Side-chain replacements in a minibinder against a DUF2087 protein

The target was a DUF2087 domain-containing protein from Actinomycetes.

Target sequence: MTRQALAGALADEGRRRVFAAVVLGAADPAEVAERAGLPPREVVTALRRLTDVGLLTDADGAYAVDEPRLRDLARTPRPTRPAEAPAETVLRTFVRDGVLVGLPAQRGRRRIVLEHIARRSFAPDTAYPERAVNDALRPWCASGGSDHVTLRRYLVDELLLTRDRGVYRRP

Starting binder sequence: MTFAERELKKRGWLKLLDYDIDLGEIAFADKNGNWYLAFVDDESLEVAVFKANSSTPSEKTLKDIKEVALKIYKEWKRERREQ

Computed backbone of the complex, before any changes:
């Protein structure tokens, strides 16, 4: 977990509310939804993202703050760069001839691939309807390494696209 | 009994939590308290499924959720067009 990944995870208000609910003692998704005042649809992805980044632990659907990990991060005076392969190594592994061979399971590597796709597929500060996003993403999925629905959702979850009422924008 | 209720009854292990037809989103819970979110793409009718925790559901569980989500989504869209 890096400080940048931590900040990115908490940049969303809904994810902040979910994290706060767990801090205050909510353990299961239903308790989290109730205390955070969020619909279940938003709670699912928030819990997944907060767990993926290392802010929360999950023991069979019981969530808690990963306090030891946070204490260790705070004790490290100057965290080094993330312990990840260089971006070009990741891209060579997962992207071949402009097509995904597969989408990385590890979030840090996945974000590298997702950033590459977003930069090549969408102009900054440009609005796209969902159909245009799908059309731009389908070629990346031609070999079956992923599907465009999963890919579109990951782009939104990583804030590489924003979505409002079916309209997408690359910030 | 609605179509959605009948489909969920056939899969008595899965319960509807929430949905948004316009976004193509349907949230489910299983009997063990696991929460899932299905995304249905209106154009392709492909479905993606995200689970609330880091564990990976079985291929069968994912297939079942995708099937029920798609069936329910298609019927809701059909009903909306008729109203």
């Amino acid at each position: 977990m890096t400080r940048q990944a931590l900040a990115g995870a908490l940049a969303d208000e809904g994810r902040r509310r979910v994290f706060a609910a767990v801090v205050l003692g909510a353990a299961d998704p239903a308790e989290v939804a109730e205390r955070a005042g969020l619909p279940p649809r938003e709670v699912v992805t928030a819990l997944r993202r907060l767990t993926d980044v290392g802010l929360l632990t999950d023991a069979d659907g019981a969530y808690a703050v990963d306090e030891p990990r946070l204490r260790d991060l705070a004790r490290t005076p100057r965290p080094t760069r993330p312990a990840e392969a260089p971006a070009e190594t990741v891209l060579r592994t997962f992207v071949r001839d402009g097509v995904l061979v597969g989408l990385p399971a590890q979030r840090g590597r996945r974000r590298i691939v997702l950033e590459h796709i977003a930069r090549r597929s969408f102009a900054p500060d440009t609005a796209y309807p969902e159909r245009a996003v799908n059309d731009a993403l389908r070629p990346w999925c031609a070999s079956g390494g992923s599907d465009h629905v999963t890919l579109r959702r990951y782009l939104v979850d990583e804030l590489l696209l924003t979505r409002d009422r079916g309209v997408y924008r690359r910030p | 009994m609605t179509f959605a209720e009948r489909e969920l009854k056939k899969r008595g292990w899965l319960k509807l939590l929430d949905y948004d037809i316009d976004l193509g989103e349907i949230a489910f819970a299983d009997k063990n308290g696991n929460w899932y979110l299905a995304f249905v793409d209106d154009e392709s009718l492909e479905v993606a499924v995200f689970k609330a925790n880091s564990s990976t559901p079985s291929e069968k569980t994912l297939k079942d959720i995708k099937e029920v989500a798609l069936k329910i989504y298609k019927e809701w869209k059909r009903e909306r067009r008729e109203q």

All structures and binding outcomes described here were computed predictions, not measurements.

Round 1. The replacement W35Y altered the binder's third strand, where Trp35 lay against a nonpolar patch formed by target Pro29, Ala30, Ala33, Pro40, Val43 and Val44. Of the two designs, the better predicted binder was the starting one, which remained the incumbent. Tyrosine kept most of the patch but no longer reached Ala33 or Val43, suggesting that a single ring covered this surface less fully than the fused rings of tryptophan.

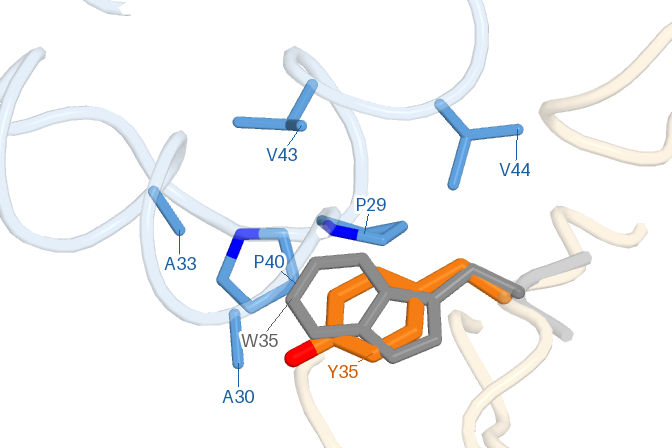
W35Y beside target Pro29, Ala30, Ala33, Pro40, Val43 and Val44, with the old side chain in gray, the new in orange and target residues in blue. Dashes in these pictures mark polar contacts in a single prediction; the text follows the consensus of the predictions, so the two can differ.

Round 2. E46M replaced binder Glu46, a fourth-strand residue that sat close to the like charge of target Asp147. Introducing it sharply decreased predicted affinity, and the incumbent stayed. The variant could not be placed reliably on the target. Removing a repulsion might have been expected to help, so the contacts did not explain the loss.

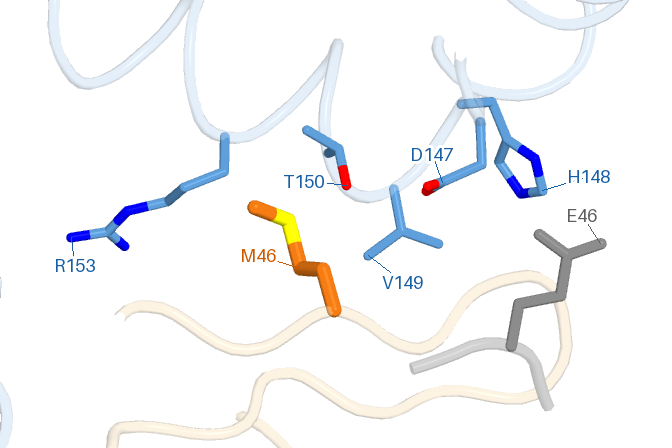
E46M, overlaid on the incumbent's pose, near target Asp147, His148, Val149, Thr150 and Arg153.

Round 3. W35L put a branched aliphatic side chain where binder Trp35 covered the target's proline, alanine and valine patch. Compared with the incumbent, it was predicted to reduce affinity greatly and was discarded. No dependable binding arrangement emerged. Hydrophobicity alone was apparently insufficient, since leucine lacks the broad, flat face that tyrosine had partly preserved.

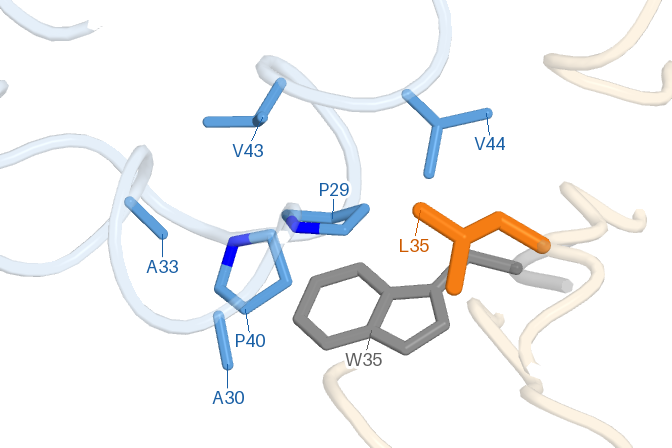
W35L among target Pro29, Ala30, Ala33, Pro40, Val43 and Val44.

Round 4. A52S added a hydroxyl to binder Ala52, a loop residue that rested on target Val44 and Leu47 while its backbone hydrogen-bonded to Arg48 and Tyr63. As a result, much of the predicted affinity was lost, and alanine was retained. The variant's position on the target was uncertain. A hydroxyl pressed against nonpolar side chains may have had to shed water without finding a new partner.

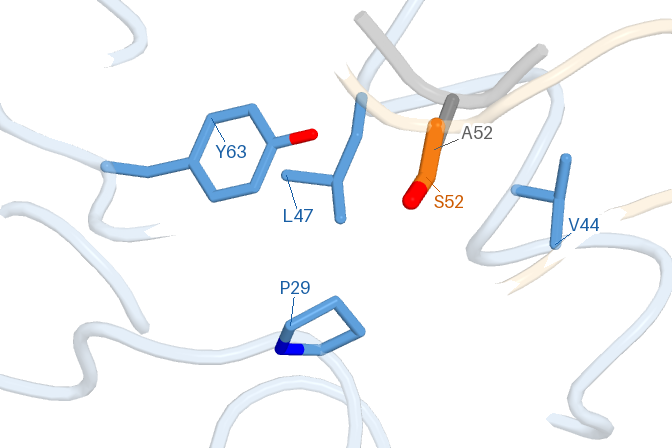
A52S with target Pro29, Val44, Leu47 and Tyr63.

Round 5. L17I, D41S and K51R were made together. Binder Leu17 touched target Pro40, and the backbone of binder Lys51 hydrogen-bonded to target Arg48. Binder Asp41, though near target Glu130, hydrogen-bonded to Asn134 and His148, touched Val149 and formed a salt bridge with Arg152. The variant was predicted to bind far worse and was set aside. It gave no trustworthy complex. Disruption of the aspartate's polar network was a plausible cause, but the three effects could not be separated.

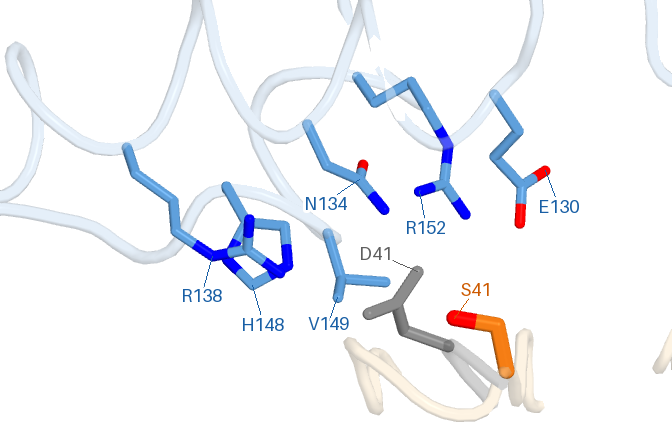
D41S, overlaid on the incumbent's pose, with target Glu130, Asn134, Arg138, His148, Val149 and Arg152.

Round 6. A29R, W35F and F39E changed binder Ala29, which had no steady target contact, Trp35 on the nonpolar patch, and Phe39, which leaned on target Arg153. The predicted strength of the interaction was essentially unaffected, so the incumbent stood. Binder Arg29 found no steady partner, and Phe35 lost target Ala33 and Val43, as tyrosine had. Binder Glu39 touched target Val149 and formed salt bridges with Arg152, Arg153 and Arg163. Elsewhere, binder Phe50 left target Tyr154, and binder Asn53 lost its hydrogen bond to target Asp58. Gains and losses may have cancelled.

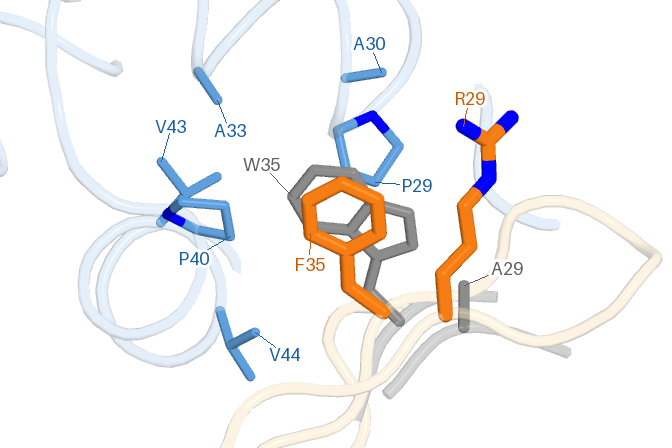
W35F and A29R, shown with target Pro29, Ala30, Ala33, Pro40, Val43 and Val44.

Round 7. D18Q neutralized and lengthened binder Asp18, which lay on the first strand against target Pro40 and Arg41 and formed a salt bridge with the latter. Between the variant and the incumbent, the better predicted binder was by far the incumbent. No reliable pose was obtained. An amide can hydrogen-bond to arginine but cannot balance its charge, so the missing ion pair probably mattered.

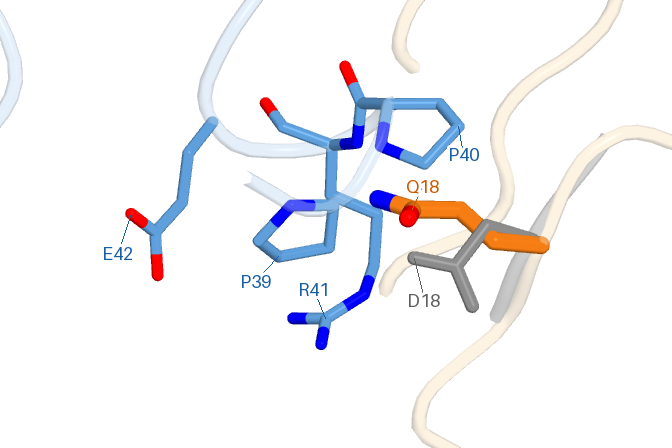
D18Q, overlaid on the incumbent's pose, beside target Pro39, Pro40, Arg41 and Glu42.

Round 8. D41E added one methylene to binder Asp41, the third-strand partner of target Asn134, His148, Val149 and Arg152. Introducing it decreased predicted affinity, and aspartate was kept. Glutamate still hydrogen-bonded to Asn134 and touched Val149, but its hydrogen bond to His148 became a simple contact and its salt bridge moved from Arg152 to target Arg138. Binder Lys51 also lost its backbone hydrogen bond to target Arg48. With the charge unchanged, the site appeared to prefer the shorter reach.

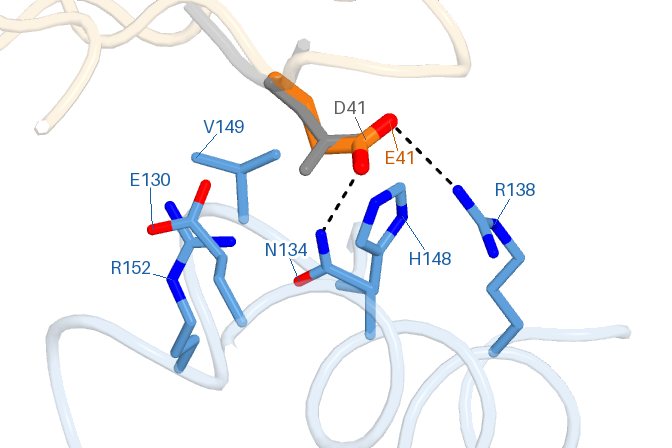
D41E among target Glu130, Asn134, Arg138, His148, Val149 and Arg152.

Round 9. F39E was made alone, placing an acid on the third strand where binder Phe39 had leaned on target Arg153. Compared with the incumbent, it was predicted to enhance affinity, and the variant became the new incumbent. Glu39 again touched target Val149 and paired with Arg152, Arg153 and Arg163, although binder Ala48 lost contact with target Thr150, and binder Phe50 with target Tyr154. A carboxylate seemed to suit this arginine cluster better than a neutral ring. By implication, A29R, W35F or both had offset this benefit in round 6.

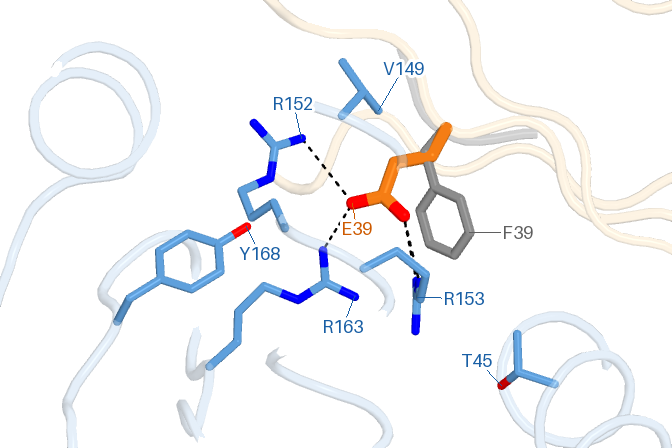
F39E with target Thr45, Val149, Arg152, Arg153, Arg163 and Tyr168.

Round 10. E25L, made in the design now carrying F39E, replaced binder Glu25, a second-strand residue that formed salt bridges with target Arg41, Arg153 and Arg163. Predicted affinity was lost to a large degree, and the replacement was dropped. The variant had no well-defined placement. Leucine presumably left these closely spaced positive charges without their shared counterion.

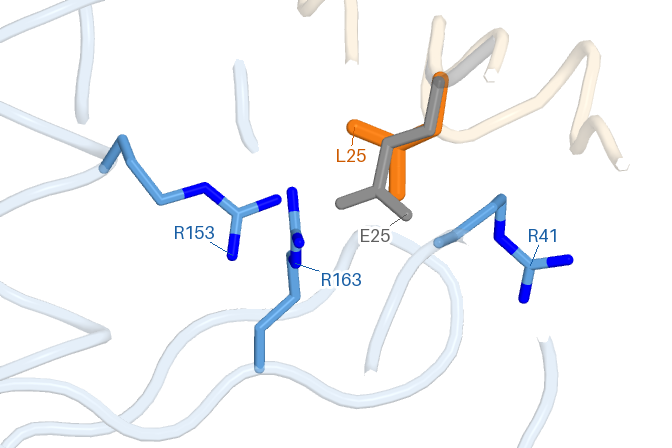
E25L, overlaid on the incumbent's pose, with target Arg41, Arg153 and Arg163.

Round 11. A27W installed a large aromatic group on the second strand, where the methyl of binder Ala27 met target Pro40 and Arg41. This variant was expected to bind far worse, leaving the incumbent in place. Its contacts could not be assigned with confidence. The strand probably ran too close to the target here to admit an indole ring.

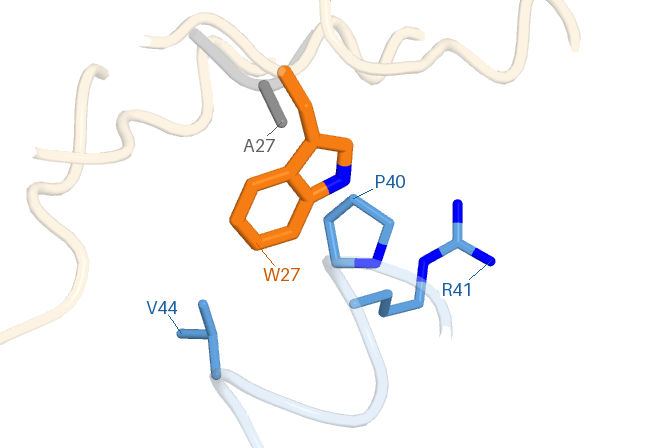
A27W beside target Pro40, Arg41 and Val44.

Round 12. Y19W, A27D and G33M were combined. Binder Tyr19 made a backbone hydrogen bond to target Arg41, binder Ala27 met target Pro40 and Arg41, and binder Gly33 grazed target Pro29. The predicted interaction suffered badly, and none of the three was kept. No convincing complex was modelled. Crowding at either small residue was possible, and adding an acid near Arg41 was not enough to rescue the combination.

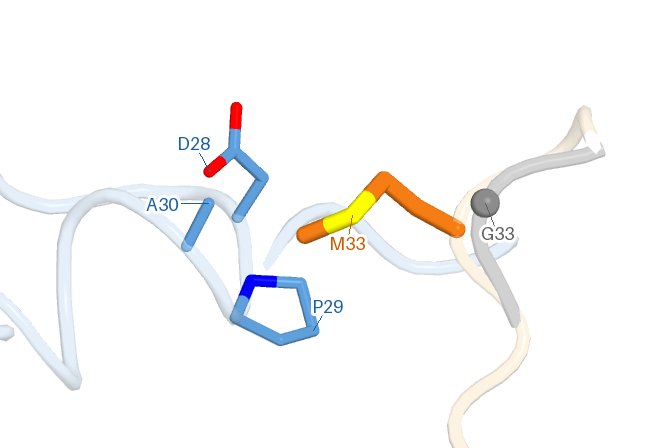
G33M, overlaid on the incumbent's pose, near target Asp28, Pro29 and Ala30.

Round 13. A27R, G33N and S54M again altered binder Ala27, beside target Pro40 and Arg41, and binder Gly33, beside target Pro29. They also changed binder Ser54, whose loop backbone hydrogen-bonded to target Asp58. Of the two designs, the incumbent was much the better predicted binder. The variant's pose was unresolved. Arginine at binder position 27 could have brought both bulk and repulsion against target Arg41, although its effect was not isolated.

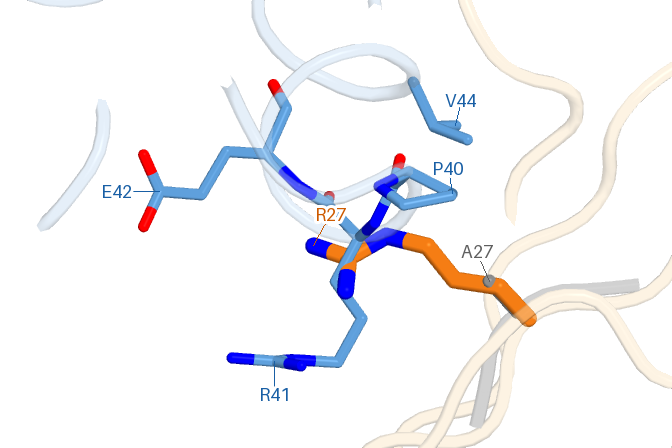
A27R, overlaid on the incumbent's pose, with target Pro40, Arg41, Glu42 and Val44.

Round 14. F50D placed an acid on the fourth strand, where binder Phe50 lay against target Arg153. Introducing it greatly decreased predicted affinity, so phenylalanine stayed. Asp50 did form a salt bridge with Arg153, but binder Glu25 lost its own bridge to that residue and its packing against target Arg41. Binder Glu46 also no longer lay near target Asp147. Unlike F39E, this replacement seemed to divert an arginine from an existing partner while giving up an aromatic surface.

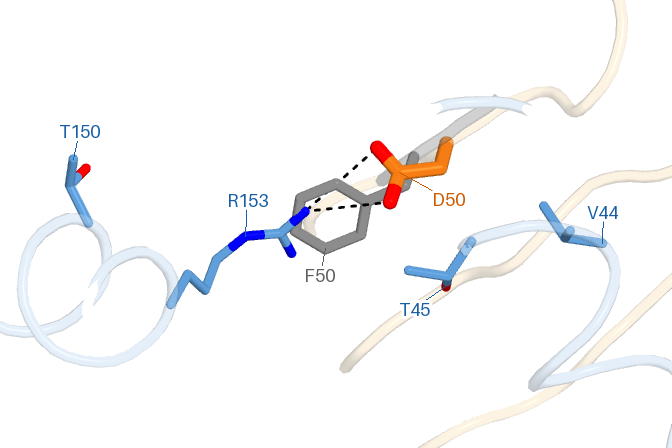
F50D with target Val44, Thr45, Thr150 and Arg153.

Round 15. L23A, E25M and A48I changed binder Leu23, which touched target Arg163 from a loop, binder Glu25, which bridged target Arg41, Arg153 and Arg163, and binder Ala48, which rested on target Val149. Relative to the incumbent, the set was predicted to reduce affinity severely and was rejected. No reliable arrangement was found. As in round 10, loss of the Glu25 charge may have been enough, though the other replacements could have contributed.

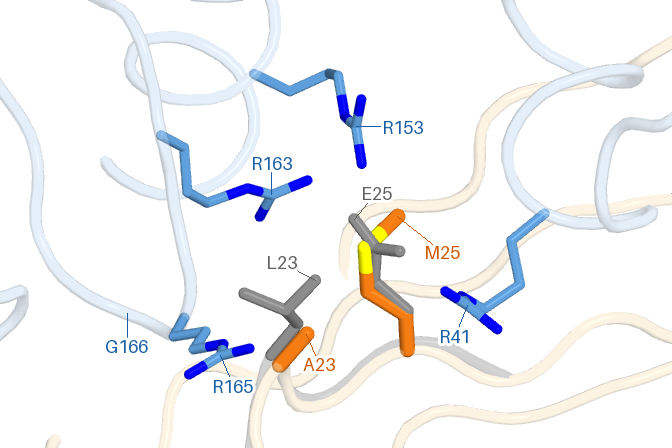
E25M and L23A, overlaid on the incumbent's pose, with target Arg41, Arg153, Arg163, Arg165 and Gly166.

Round 16. W35I set isoleucine where binder Trp35 spanned the nonpolar patch around target Pro29, Pro40 and Val44. As a result, a great deal of predicted affinity was lost, and tryptophan was retained. As with leucine, the binder could not be positioned with confidence. Together, the replacements at this position suggested a need for a wide aromatic face, met partly by one ring and poorly by an aliphatic chain.

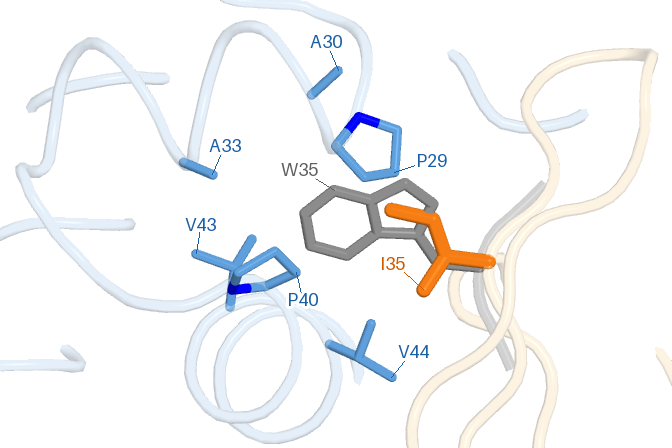
W35I among target Pro29, Ala30, Ala33, Pro40, Val43 and Val44.

Round 17. L17F, A27L and A52L enlarged three nonpolar binder residues. Leu17 touched target Pro40, Ala27 met target Pro40 and Arg41, and Ala52 rested on target Val44 and Leu47 with a backbone hydrogen bond to Tyr63. The variant was computed to bind far worse, and the incumbent held. Its placement was again uncertain. The extra bulk may have held closely fitted surfaces apart, but no single replacement could be blamed.

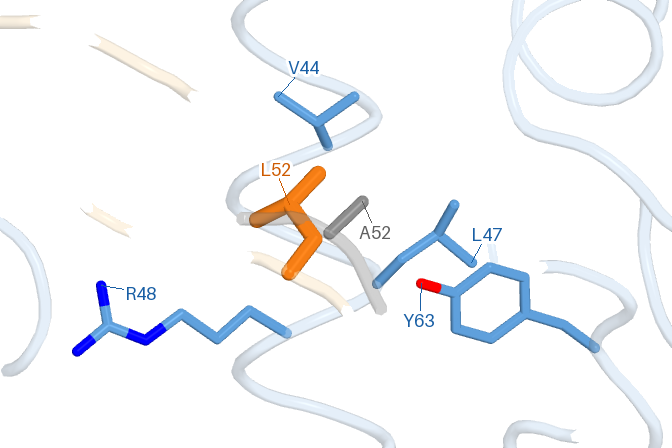
A52L with target Val44, Leu47, Arg48 and Tyr63.

Round 18. E46Q, T61D and L62K changed binder Glu46, near the like charge of target Asp147, along with Thr61 and Leu62, which lay on the binder's second helix without steady target contacts. The predicted interaction benefited, and the variant became the incumbent. Gln46 only brushed target Asp147, His148 and Val149, and the new helix residues still had no steady partners on the target. Binder Glu43 gained a hydrogen bond to target Asn134, and binder Ala48 and Phe50 regained target Thr150, while binder Asp41 lost some packing against target His148. Relief of repulsion by a still-polar side chain was a possible reason, since methionine had also removed the charge in round 2 and fared far worse. The helix replacements may also have contributed, so glutamine could not be credited alone.

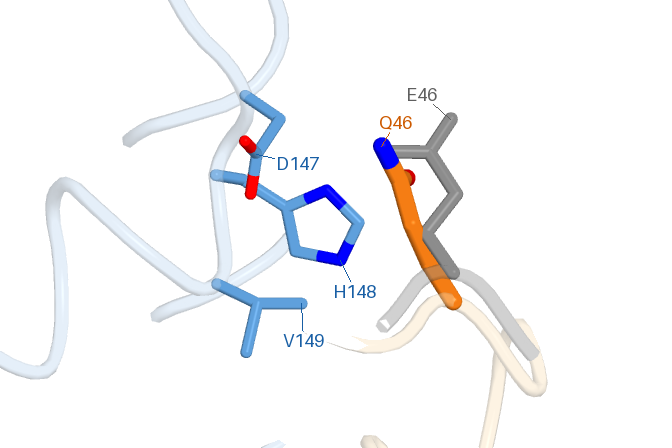
E46Q beside target Asp147, His148 and Val149.

The best design overall came from round 18 and carried F39E, E46Q, T61D and L62K. It was predicted to bind far better than the starting design, with a confidently modelled interface.

Final binder sequence: MTFAERELKKRGWLKLLDYDIDLGEIAFADKNGNWYLAEVDDESLQVAVFKANSSTPSEKDKKDIKEVALKIYKEWKRERREQ

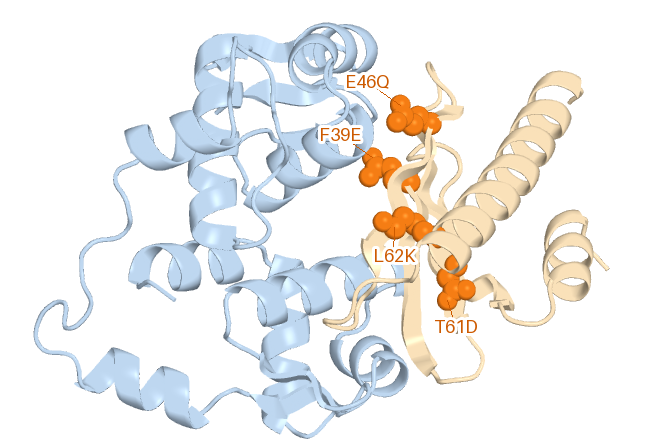
The whole final complex, with the target in pale blue, the binder in pale orange and the side chains that differ from the start as orange spheres.

The predictions favored a binder that met the target's arginines with well-placed acids. Binder Asp18 and Asp20 paired with target Arg41, Glu25 with target Arg41, Arg153 and Arg163, and Glu39 with target Arg152, Arg153 and Arg163. Binder position 41 preferred aspartate to glutamate, while binder Glu43, never varied, paired with target Arg131 and Arg138. Beside target Asp147, binder position 46 accommodated glutamine, at least in combination, but methionine was disfavored.

For nonpolar contacts, the predictions favored tryptophan at binder position 35, phenylalanine over aspartate at 50, and alanine at the apparently tight positions 27 and 52. The changes to avoid were shrinking the binder's Trp35, adding bulk or polarity at those two alanines, neutralizing Asp18 or Glu25, and trading Phe50 for an acid that seemed to compete with an existing salt bridge.